# Reworking a nanobody interface with an N-acetyltransferase domain

The target is an N-acetyltransferase domain-containing protein, possibly just one domain of it. The site is a stretch of strand that mixes hydrophobic and charged side chains, together with nearby loops and a glutamate from a helix.

Target sequence: MQKQRAAAGNSNRNPSRVATVQRGSGPGSVVLRRFDPSLDSYEQLTAMLHRAFAKLGMMGLNCLCVGQTSSATRKRARSGDCFVAVCGGEVVGTMTLYARDAESLCEHYRVENVATLRQFGVEPAWQSRGIGKSLIAFAEHWAATRGYAQLALDTPYPATHLLDFYRSQGFRMVDVMRFPDRDYDSAILSKPPVAARTLASWSRRLELPCPTFPRAA

Starting binder, a 122-residue nanobody: EVQLQASGGGLVQAGGSLRLSCAASGSIISLLRMAWYRQSPGKERELVAKSLGDYKFYADSVKGRFTISNDAAKNTVDLQMNSLKPEDTAVYYCNALARPKGLPPTQGQDVWGQGTQVTVSS

Predicted complex (target, then binder):
């Protein structure tokens, strides 16, 4: 458990990997922590994102994560607060969290108190185990403790399985628009974030049960 | 090709009401998102109201006074403007993300209508 008395601060100031807590002989412990370039690889992260988004690519949707380079992954991750989910030493999920995007073509992202979740994916072999839900719960905690009124994201409008998943997590659609160079319309989804009581503080170490895995990203 | 036609603007006294209407024409399957924007001289265009399925959004400056509604059968979106104030004076533009017939279901067409002037006298 992360100590409750740790100073609140910018998550970008916590570069080190934290200890993993293993819970008995169950499906395994998942640790949520920041991406650390001394421990993690942008090339491996990129390969995982390619796999996670492969279904969307097969649907004919040219999402960035379907084929982006590791350099692009790095630039996107470094421009926000990049987190990874790790199980057994393997990165099995990732997301990057951003403050206000004042220059976005998306009107909702330009609002002062709106945080965004991007580059969000879970390793296909690890899907349906609750990792995606756990990453979203942490993203809500991250946003709520920083005073954001909304946590937002975009996903392909034609990807009804993702729309259903996000709706199950309390997101609602607040816009539909097309970003430059996309061959699909994007649904803009948003919800008020909730601080997680079991995640008391921004903890770099989280113990996650491995329940039914959601169909993320 | 989808086109939008806005109407209903005019001159009204403060405290009065107007109803703007926007009709979509062309070969369309559906309207995914409909919106009203406005622009005052010397200011940037601002979102006034947005309708997306059952979801409605209103700018803080108009909330409680303006109501957006749509008629999917007629492909129209209206903006009922009540309790008008001089600061509501602007050119009002309708906007829609439309799905025209014959295009892939993944791609909408973002369409703008011509403006209609609303002037609220003090």
């Amino acid at each position: 458990m992360q100590k409750q008395r740790a100073a609140a601060g910018n998550s970008n100031r916590n570069p080190s990997r934290v200890a993993t807590v293993q819970r008995g002989s169950g499906p395994g412990s998942v640790v949520l922590r920041r991406f650390d370039p001394s421990l993690d690889s942008y090339e491996q992260l990129t390969a995982m994102l390619h796999r996670a988004f492969a279904k969307l690519g097969m649907m004919g949707l040219n999402c960035l994560c379907v084929g982006q380079t590791s350099s692009a992954t790095r630039k996107r991750a470094r421009s926000g607060d990049c987190f990874v989910a790790v199980c057994g030493g393997e990165v099995v999920g990732t997301m990057t969290l951003y403050a206000r995007d004042a220059e976005s073509l998306c009107e909702h992202y330009r609002v002062e108190n709106v945080a965004t979740l991007r580059q969000f994916g879970v390793e296909p072999a690890w899907q349906s185990r609750g990792i995606g839900k756990s990453l979203i719960a942490f993203a809500e905690h991250w946003a709520a403790t920083r005073g954001y009124a909304q946590l937002a994201l975009d996903t392909p409008y034609p990807a009804t399985h993702l729309l259903d998943f996000y709706r199950s997590q309390g997101f609602r659609m607040v816009d539909v628009m097309r970003f430059p160079d996309r061959d699909y319309d994007s649904a803009i989804l948003s919800k008020p974030p909730v601080a997680a009581r079991t995640l008391a503080s921004w903890s770099r170490r989280l113990e996650l049960p491995c329940p039914t895995f959601p169909r993320a990203a | 090709e989808v086109q939008l036609q806005a109407s209903g603007g005019g001159l009204v006294q403060a405290g009065g009401s107007l109803r703007l209407s926007c009709a979509a024409s062309g070969s369309i399957i559906s309207l995914l998102r409909m919106a009203w924007y406005r622009q005052s001289p010397g200011k940037e265009r601002e979102l006034v109201a947005k309708s997306l399925g059952d979801y409605k959004f209103y700018a803080d400056s108009v909330k409680g006074r303006f109501t957006i509604s749509n008629d999917a059968a007629k492909n129209t979106v209206d903006l009922q403007m009540n309790s008008l104030k001089p600061e509501d004076t602007a050119v009002y533009y309708c906007n829609a993300l439309a799905r025209p017939k014959g295009l892939p279901p993944t791609q909408g067409q973002d369409v703008w209508g011509q403006g209609t002037q609303v002037t609220v006298s003090s």

The structures and every effect on binding come from computation, not experiment. Residues are numbered sequentially along each chain, not by an antibody scheme.

At the start, the binder's Arg33 (CDR1) and Lys50 (CDR2) form salt bridges with Asp175 in the target strand, while its Leu52, Tyr55 and Leu97 lie along that strand. CDR3 meets the target's loop residues Pro158, Arg178 and Asp183 to Asp185. Binder Leu32 rests against target Tyr157, and framework Tyr37 hydrogen-bonds to target Glu107. This design is the first baseline, meaning the best so far, on which each variant is built and against which it is judged.

## 1. Asparagine in place of Thr106, serine in place of Gly108

Applied together, these CDR3 mutations are predicted to benefit binding. Thr106 touches target Pro158 and Tyr184 and hydrogen-bonds to the backbone of Asp183 and Asp185, whereas asparagine keeps only the Pro158 contact. Gly108 bonds through its backbone to target Arg178 and Asp185, while serine bonds to Asp185 through its side chain.

A hydroxyl suits a carboxylate and may offset the losses, but neither mutation can be credited alone. Both enter the baseline.

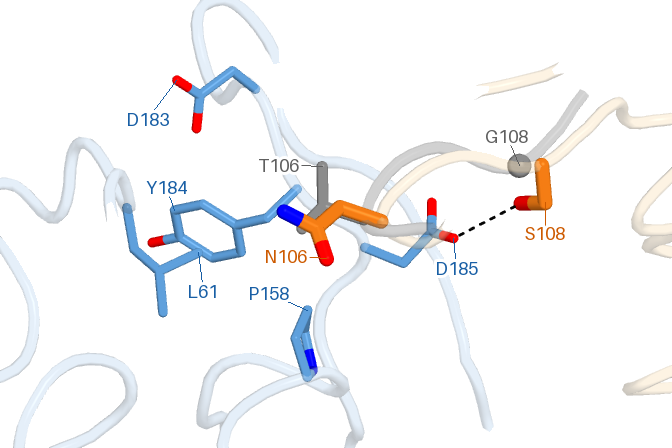
Asparagine in place of Thr106 and serine in place of Gly108, with old side chains gray, new ones orange, and target residues, including Pro158, Asp183, Tyr184 and Asp185, blue. The close-ups each come from a single predicted structure, whose polar contacts are dashed; the discussion ignores those that don't recur across predictions.

## 2. Asparagine in place of Lys50, methionine in place of Arg99

With this pair, predicted binding drops steeply. In the baseline, Lys50 pairs with target Asp175 and bonds to the backbone of Val174, while Arg99 in CDR3 pairs with target Asp185. The variant cannot be placed reliably on the target. Removing positive partners from acidic residues is a likely cause, though each mutation's share is unknown. Neither is kept.

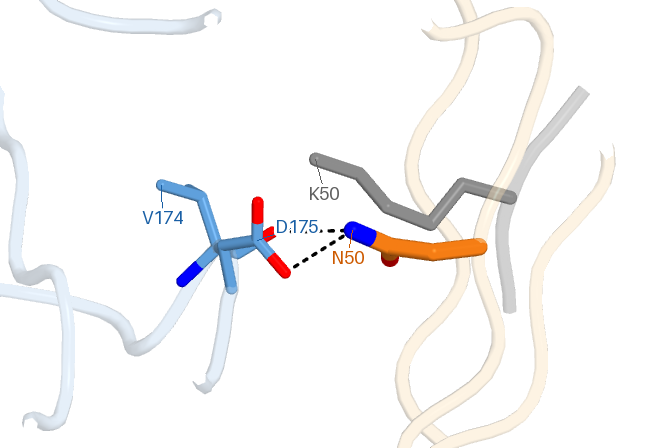
Asparagine in place of Lys50, with target Val174 and Asp175.

## 3. Glutamate in place of Leu52, tryptophan in place of Tyr55

This CDR2 variant's affinity is estimated to be far below the baseline's. Leu52 covers the target strand from Met173 to Val176, and Tyr55 leans on Val174; after mutation, no trustworthy binding arrangement emerges. Glutamate would bring a negative charge beside Asp175 and its hydrophobic neighbours, which seems costly, although the bulky tryptophan may also contribute. The baseline stands.

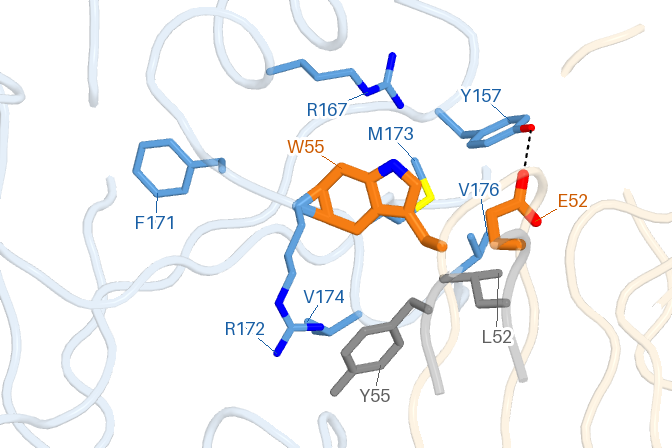
Glutamate in place of Leu52 and tryptophan in place of Tyr55, with target residues including Arg172, Met173, Val174 and Val176.

## 4. Phenylalanine in place of Leu97

With phenylalanine here, the binder is expected to bind more readily. Leucine at this CDR3 position reaches only target Val176, while the ring also meets Met177, Arg178 and Asp185. It probably fills space between the target's strand and loop that leucine leaves open. The mutation is carried forward.

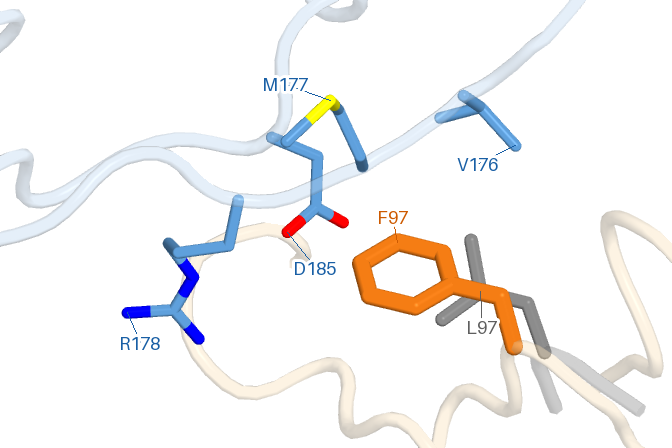
Phenylalanine in place of Leu97, with target Val176, Met177, Arg178 and Asp185.

## 5. Threonine in place of Asn106, arginine in place of Gln107

In this variant, the modelled interaction is roughly preserved. In the current baseline, Asn106 hydrogen-bonds with target Arg178 and Asp183 and touches Tyr184; threonine holds no lasting contact. Gln107 only grazes target Arg178, whereas arginine lies against it and bonds to the backbone of target Arg182. That also brings like charges together, so gains and costs may cancel. Neither mutation is adopted.

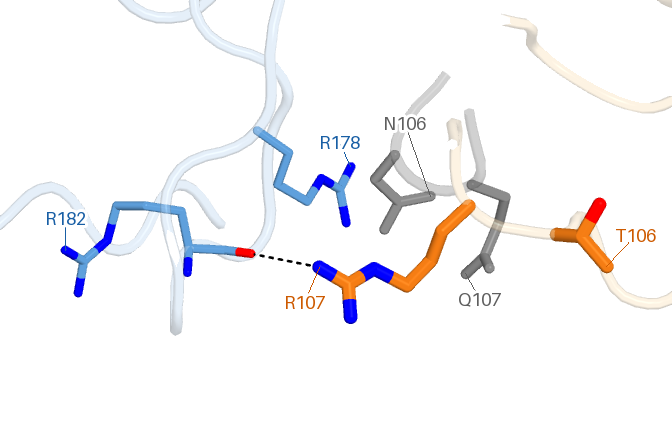
Threonine in place of Asn106 and arginine in place of Gln107, with the old binder laid onto the new pose beside target Arg178 and Arg182.

## 6. Tryptophan in place of Phe97

Tryptophan is computed to be unfavorable for binding. It keeps the contacts with target Val176, Met177 and Arg178 but loses Asp185. Elsewhere, binder Leu32 gains contact with target Tyr157, while binder Arg33 loses its hydrogen bond to the Val176 backbone. The larger ring may shift how the binder sits on the strand. Phenylalanine stays.

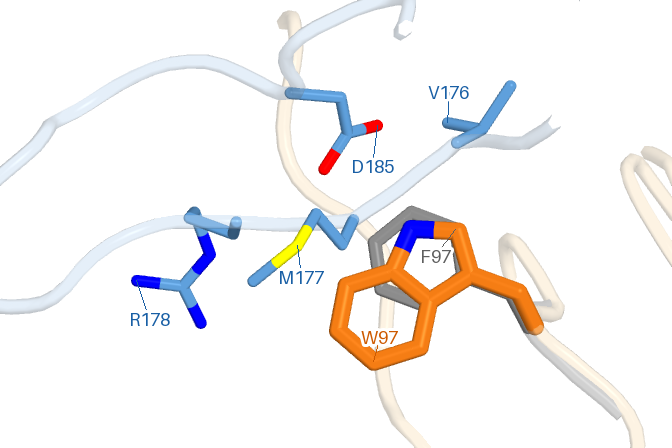
Tryptophan in place of Phe97, with target Val176, Met177, Arg178 and Asp185.

## 7. Threonine in place of Pro105

Applied to the baseline, this CDR3 mutation is predicted to be neutral. Proline and threonine both merely brush target Asp185, so there seems little to gain or lose. Proline is retained.

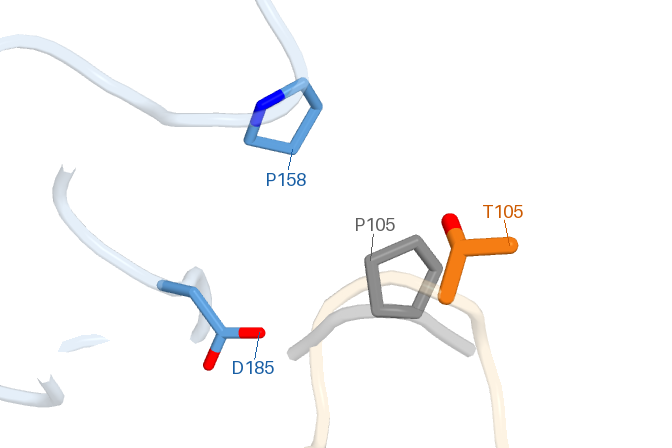
Threonine in place of Pro105, with target Pro158 and Asp185.

## 8. Lysine in place of Pro105

With lysine at the same position, predicted binding stays put. One might expect a salt bridge to target Asp185, which proline skims, but lysine finds no stable partner on the target. A nearby opposite charge is apparently not enough. The baseline is unchanged.

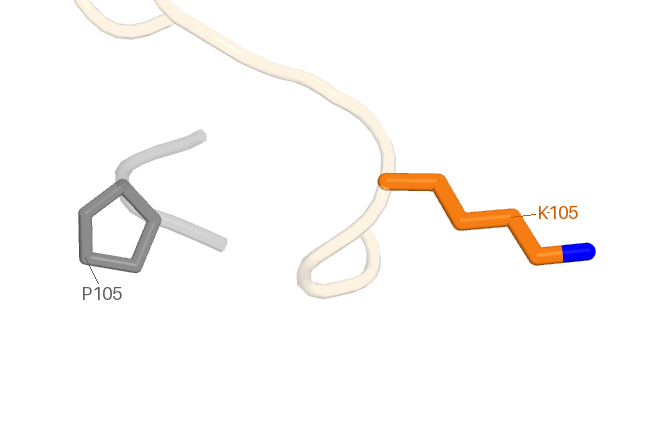
Lysine in place of Pro105, with the old binder laid onto the new pose and no target residue close enough to draw.

## 9. Isoleucine in place of Leu31

This CDR1 variant's affinity is estimated to be much higher than the baseline's. Neither side chain makes persistent contact with the target, so direct contacts do not explain it.

Next door, binder Leu32 picks up target Tyr157. Farther away, binder Gln107 settles against target Asp183 and bonds to its backbone, while binder Asn106 leaves target Tyr184. Isoleucine branches closer to the backbone than leucine does and may reshape CDR1, but that is conjecture. It joins the baseline.

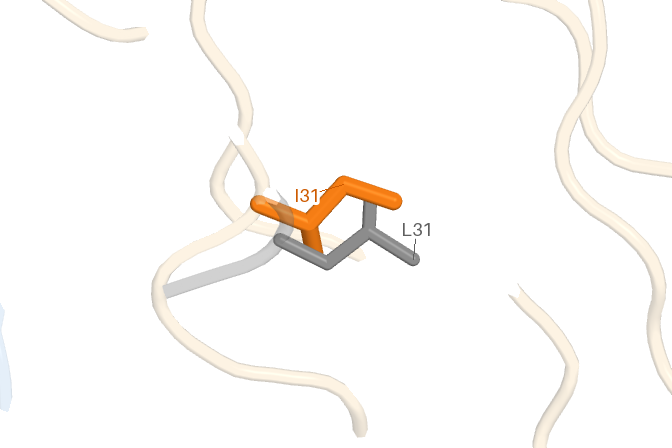
Isoleucine in place of Leu31, with no target residue close enough to draw.

## 10. Leucine in place of Phe97

With leucine restored, the binder is expected to bind far less readily. The position again reaches only target Val176, giving up Met177, Arg178 and Asp185. Binder Leu32 and Leu52 also lose target Val176 and Val174, respectively, although binder Asn106 regains Tyr184. The ring thus seems to support packing beyond its own contacts, and it stays.

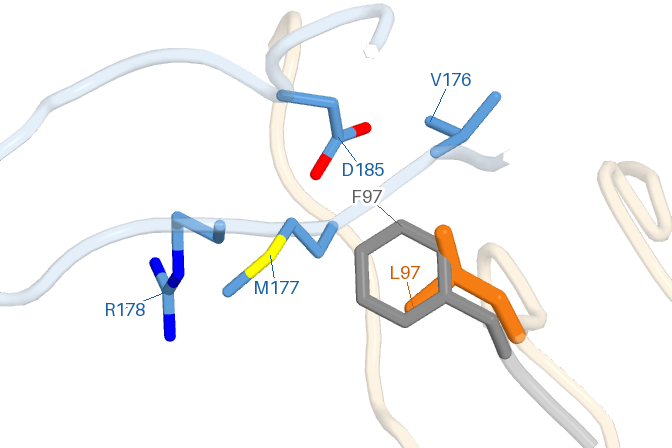
Leucine in place of Phe97, with target Val176, Met177, Arg178 and Asp185.

## 11. Lysine in place of Tyr55

In this variant, the computed interaction is essentially preserved. Tyrosine lies against target Arg172 and Val174, while lysine only grazes Met173. Binder Phe57 now contacts Val174, which may compensate for the missing ring. The baseline keeps tyrosine.

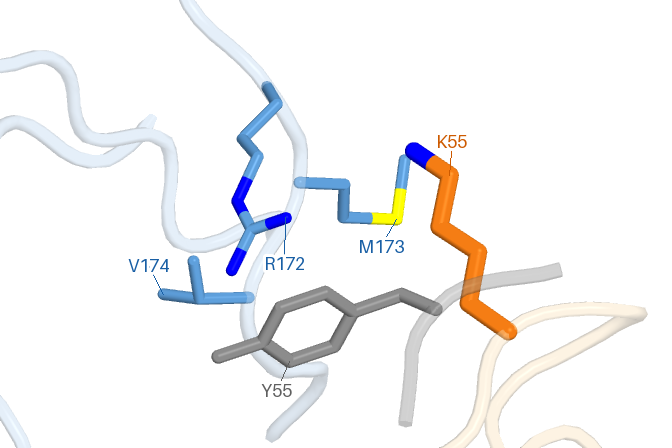
Lysine in place of Tyr55, with target Arg172, Met173 and Val174.

## 12. Tyrosine in place of Phe97, glycine in place of Asn106

This combination is predicted to be unfavorable for binding. Tyrosine still touches target Val176, Met177 and Asp185, and adds hydrogen bonds to Asp185 and the Arg178 backbone. Glycine keeps the main-chain bond to target Asp185 but gives up asparagine's contact with Pro158. Binder Leu52 also loses target Val174, and binder Ser108 loses its backbone bond to Arg178.

The new hydrogen bonds may not repay those losses and the cost of stripping water from a hydroxyl, but the mutations' effects cannot be separated. Both are dropped.

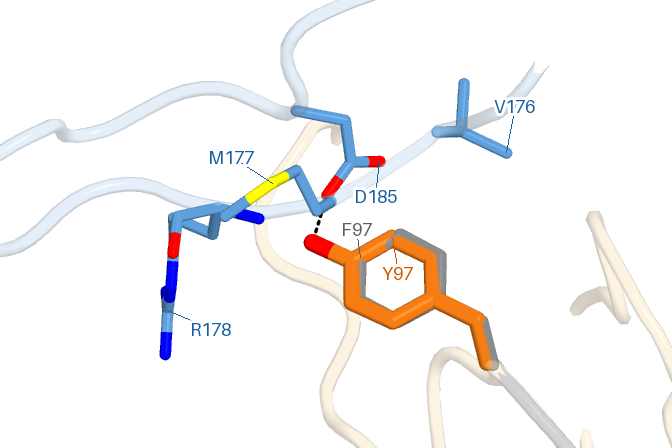
Tyrosine in place of Phe97, with target Val176, Met177, Arg178 and Asp185.

## 13. Isoleucine in place of Lys50

Applied alone, this mutation is predicted to be severely detrimental to binding. Isoleucine can supply neither lysine's salt bridge to target Asp175 nor its hydrogen bond to the Val174 backbone, and the complex can no longer be modelled with confidence. Together with variant 2, this suggests that the position needs lysine's reach and positive charge. Lysine remains.

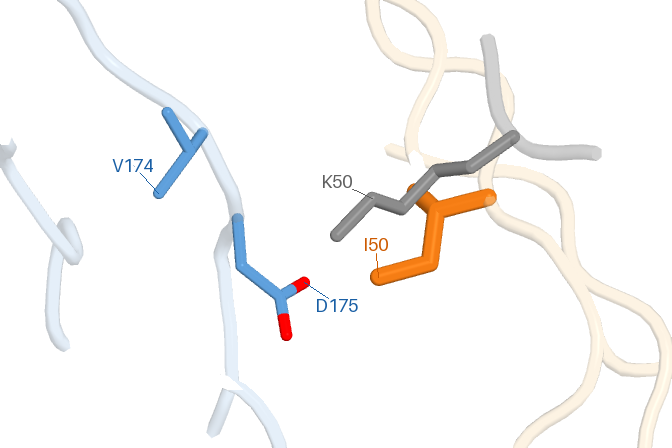
Isoleucine in place of Lys50, with target Val174 and Asp175.

## 14. Asparagine in place of Leu32

With asparagine at this CDR1 position, predicted binding goes down. Leucine sits against target Tyr157 and Val176, while asparagine makes only glancing contact with them and with Asp185. The side chains are similar in size, so the polar amide is probably a poor match for this hydrophobic patch. Leucine is kept.

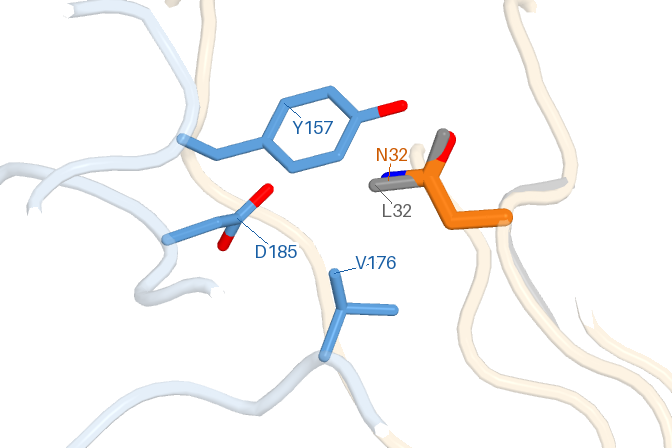
Asparagine in place of Leu32, with target Tyr157, Val176 and Asp185.

## 15. Aspartate in place of Asn106

This variant's affinity is estimated to be lower than the baseline's. Asparagine touches target Pro158 and shares a main-chain hydrogen bond with Asp185. Aspartate instead lies against target Asp183 and bonds through its backbone to Arg178, and binder Gln107 loses its hold on both. Repulsion from the target's aspartates plausibly rearranges this part of CDR3. Asparagine stays.

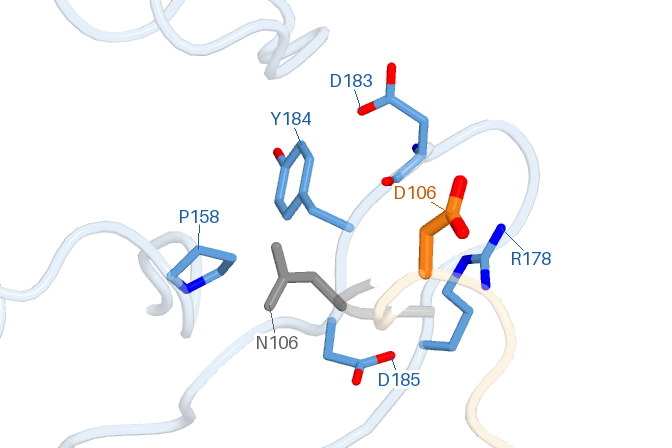
Aspartate in place of Asn106, with target Pro158, Arg178, Asp183, Tyr184 and Asp185.

## The resulting design

The best design overall is variant 9, which carries isoleucine in place of Leu31, phenylalanine in place of Leu97, asparagine in place of Thr106 and serine in place of Gly108. It is predicted to bind far better than the starting nanobody, and its interface is modelled with confidence.

Final sequence: EVQLQASGGGLVQAGGSLRLSCAASGSIISILRMAWYRQSPGKERELVAKSLGDYKFYADSVKGRFTISNDAAKNTVDLQMNSLKPEDTAVYYCNAFARPKGLPPNQSQDVWGQGTQVTVSS

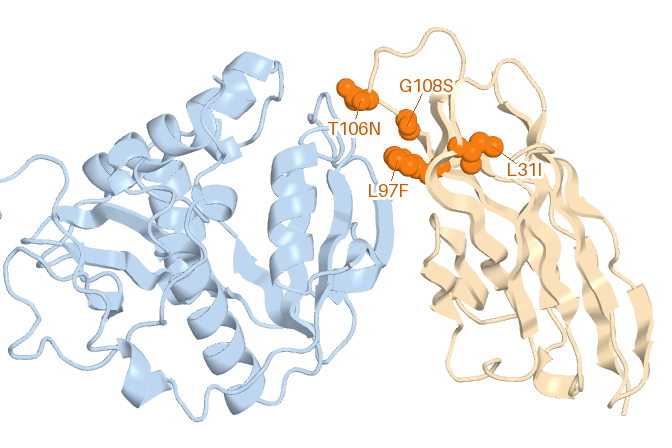
The whole final complex, with the target pale blue, the binder pale orange, and side chains that differ from the start as orange spheres.

## What this target wants from a binder

The predictions favor positive charge facing target Asp175, with hydrophobic packing around it. Binder Lys50 supplies that charge alongside Arg33, although Arg33, like Tyr37 opposite target Glu107, is never varied. At binder position 97, phenylalanine spans the target's strand and loop better than leucine or tryptophan. Leucine suits position 32, against target Tyr157 and Val176, and probably position 52, which is changed only in a pair. Isoleucine is strongly favored over leucine at 31, apparently for indirect reasons.

Facing the target's acidic loop, the predictions favor neutral polar residues: the binder's Asn106, Gln107 and Ser108. Binder positions 55 and 105 tolerate the single mutations tried, without gain. The changes to avoid are removing the charge at 50, making 32 polar, shrinking or enlarging the side chain at 97, and placing an acid near the target's aspartates, at 106 and probably at 52.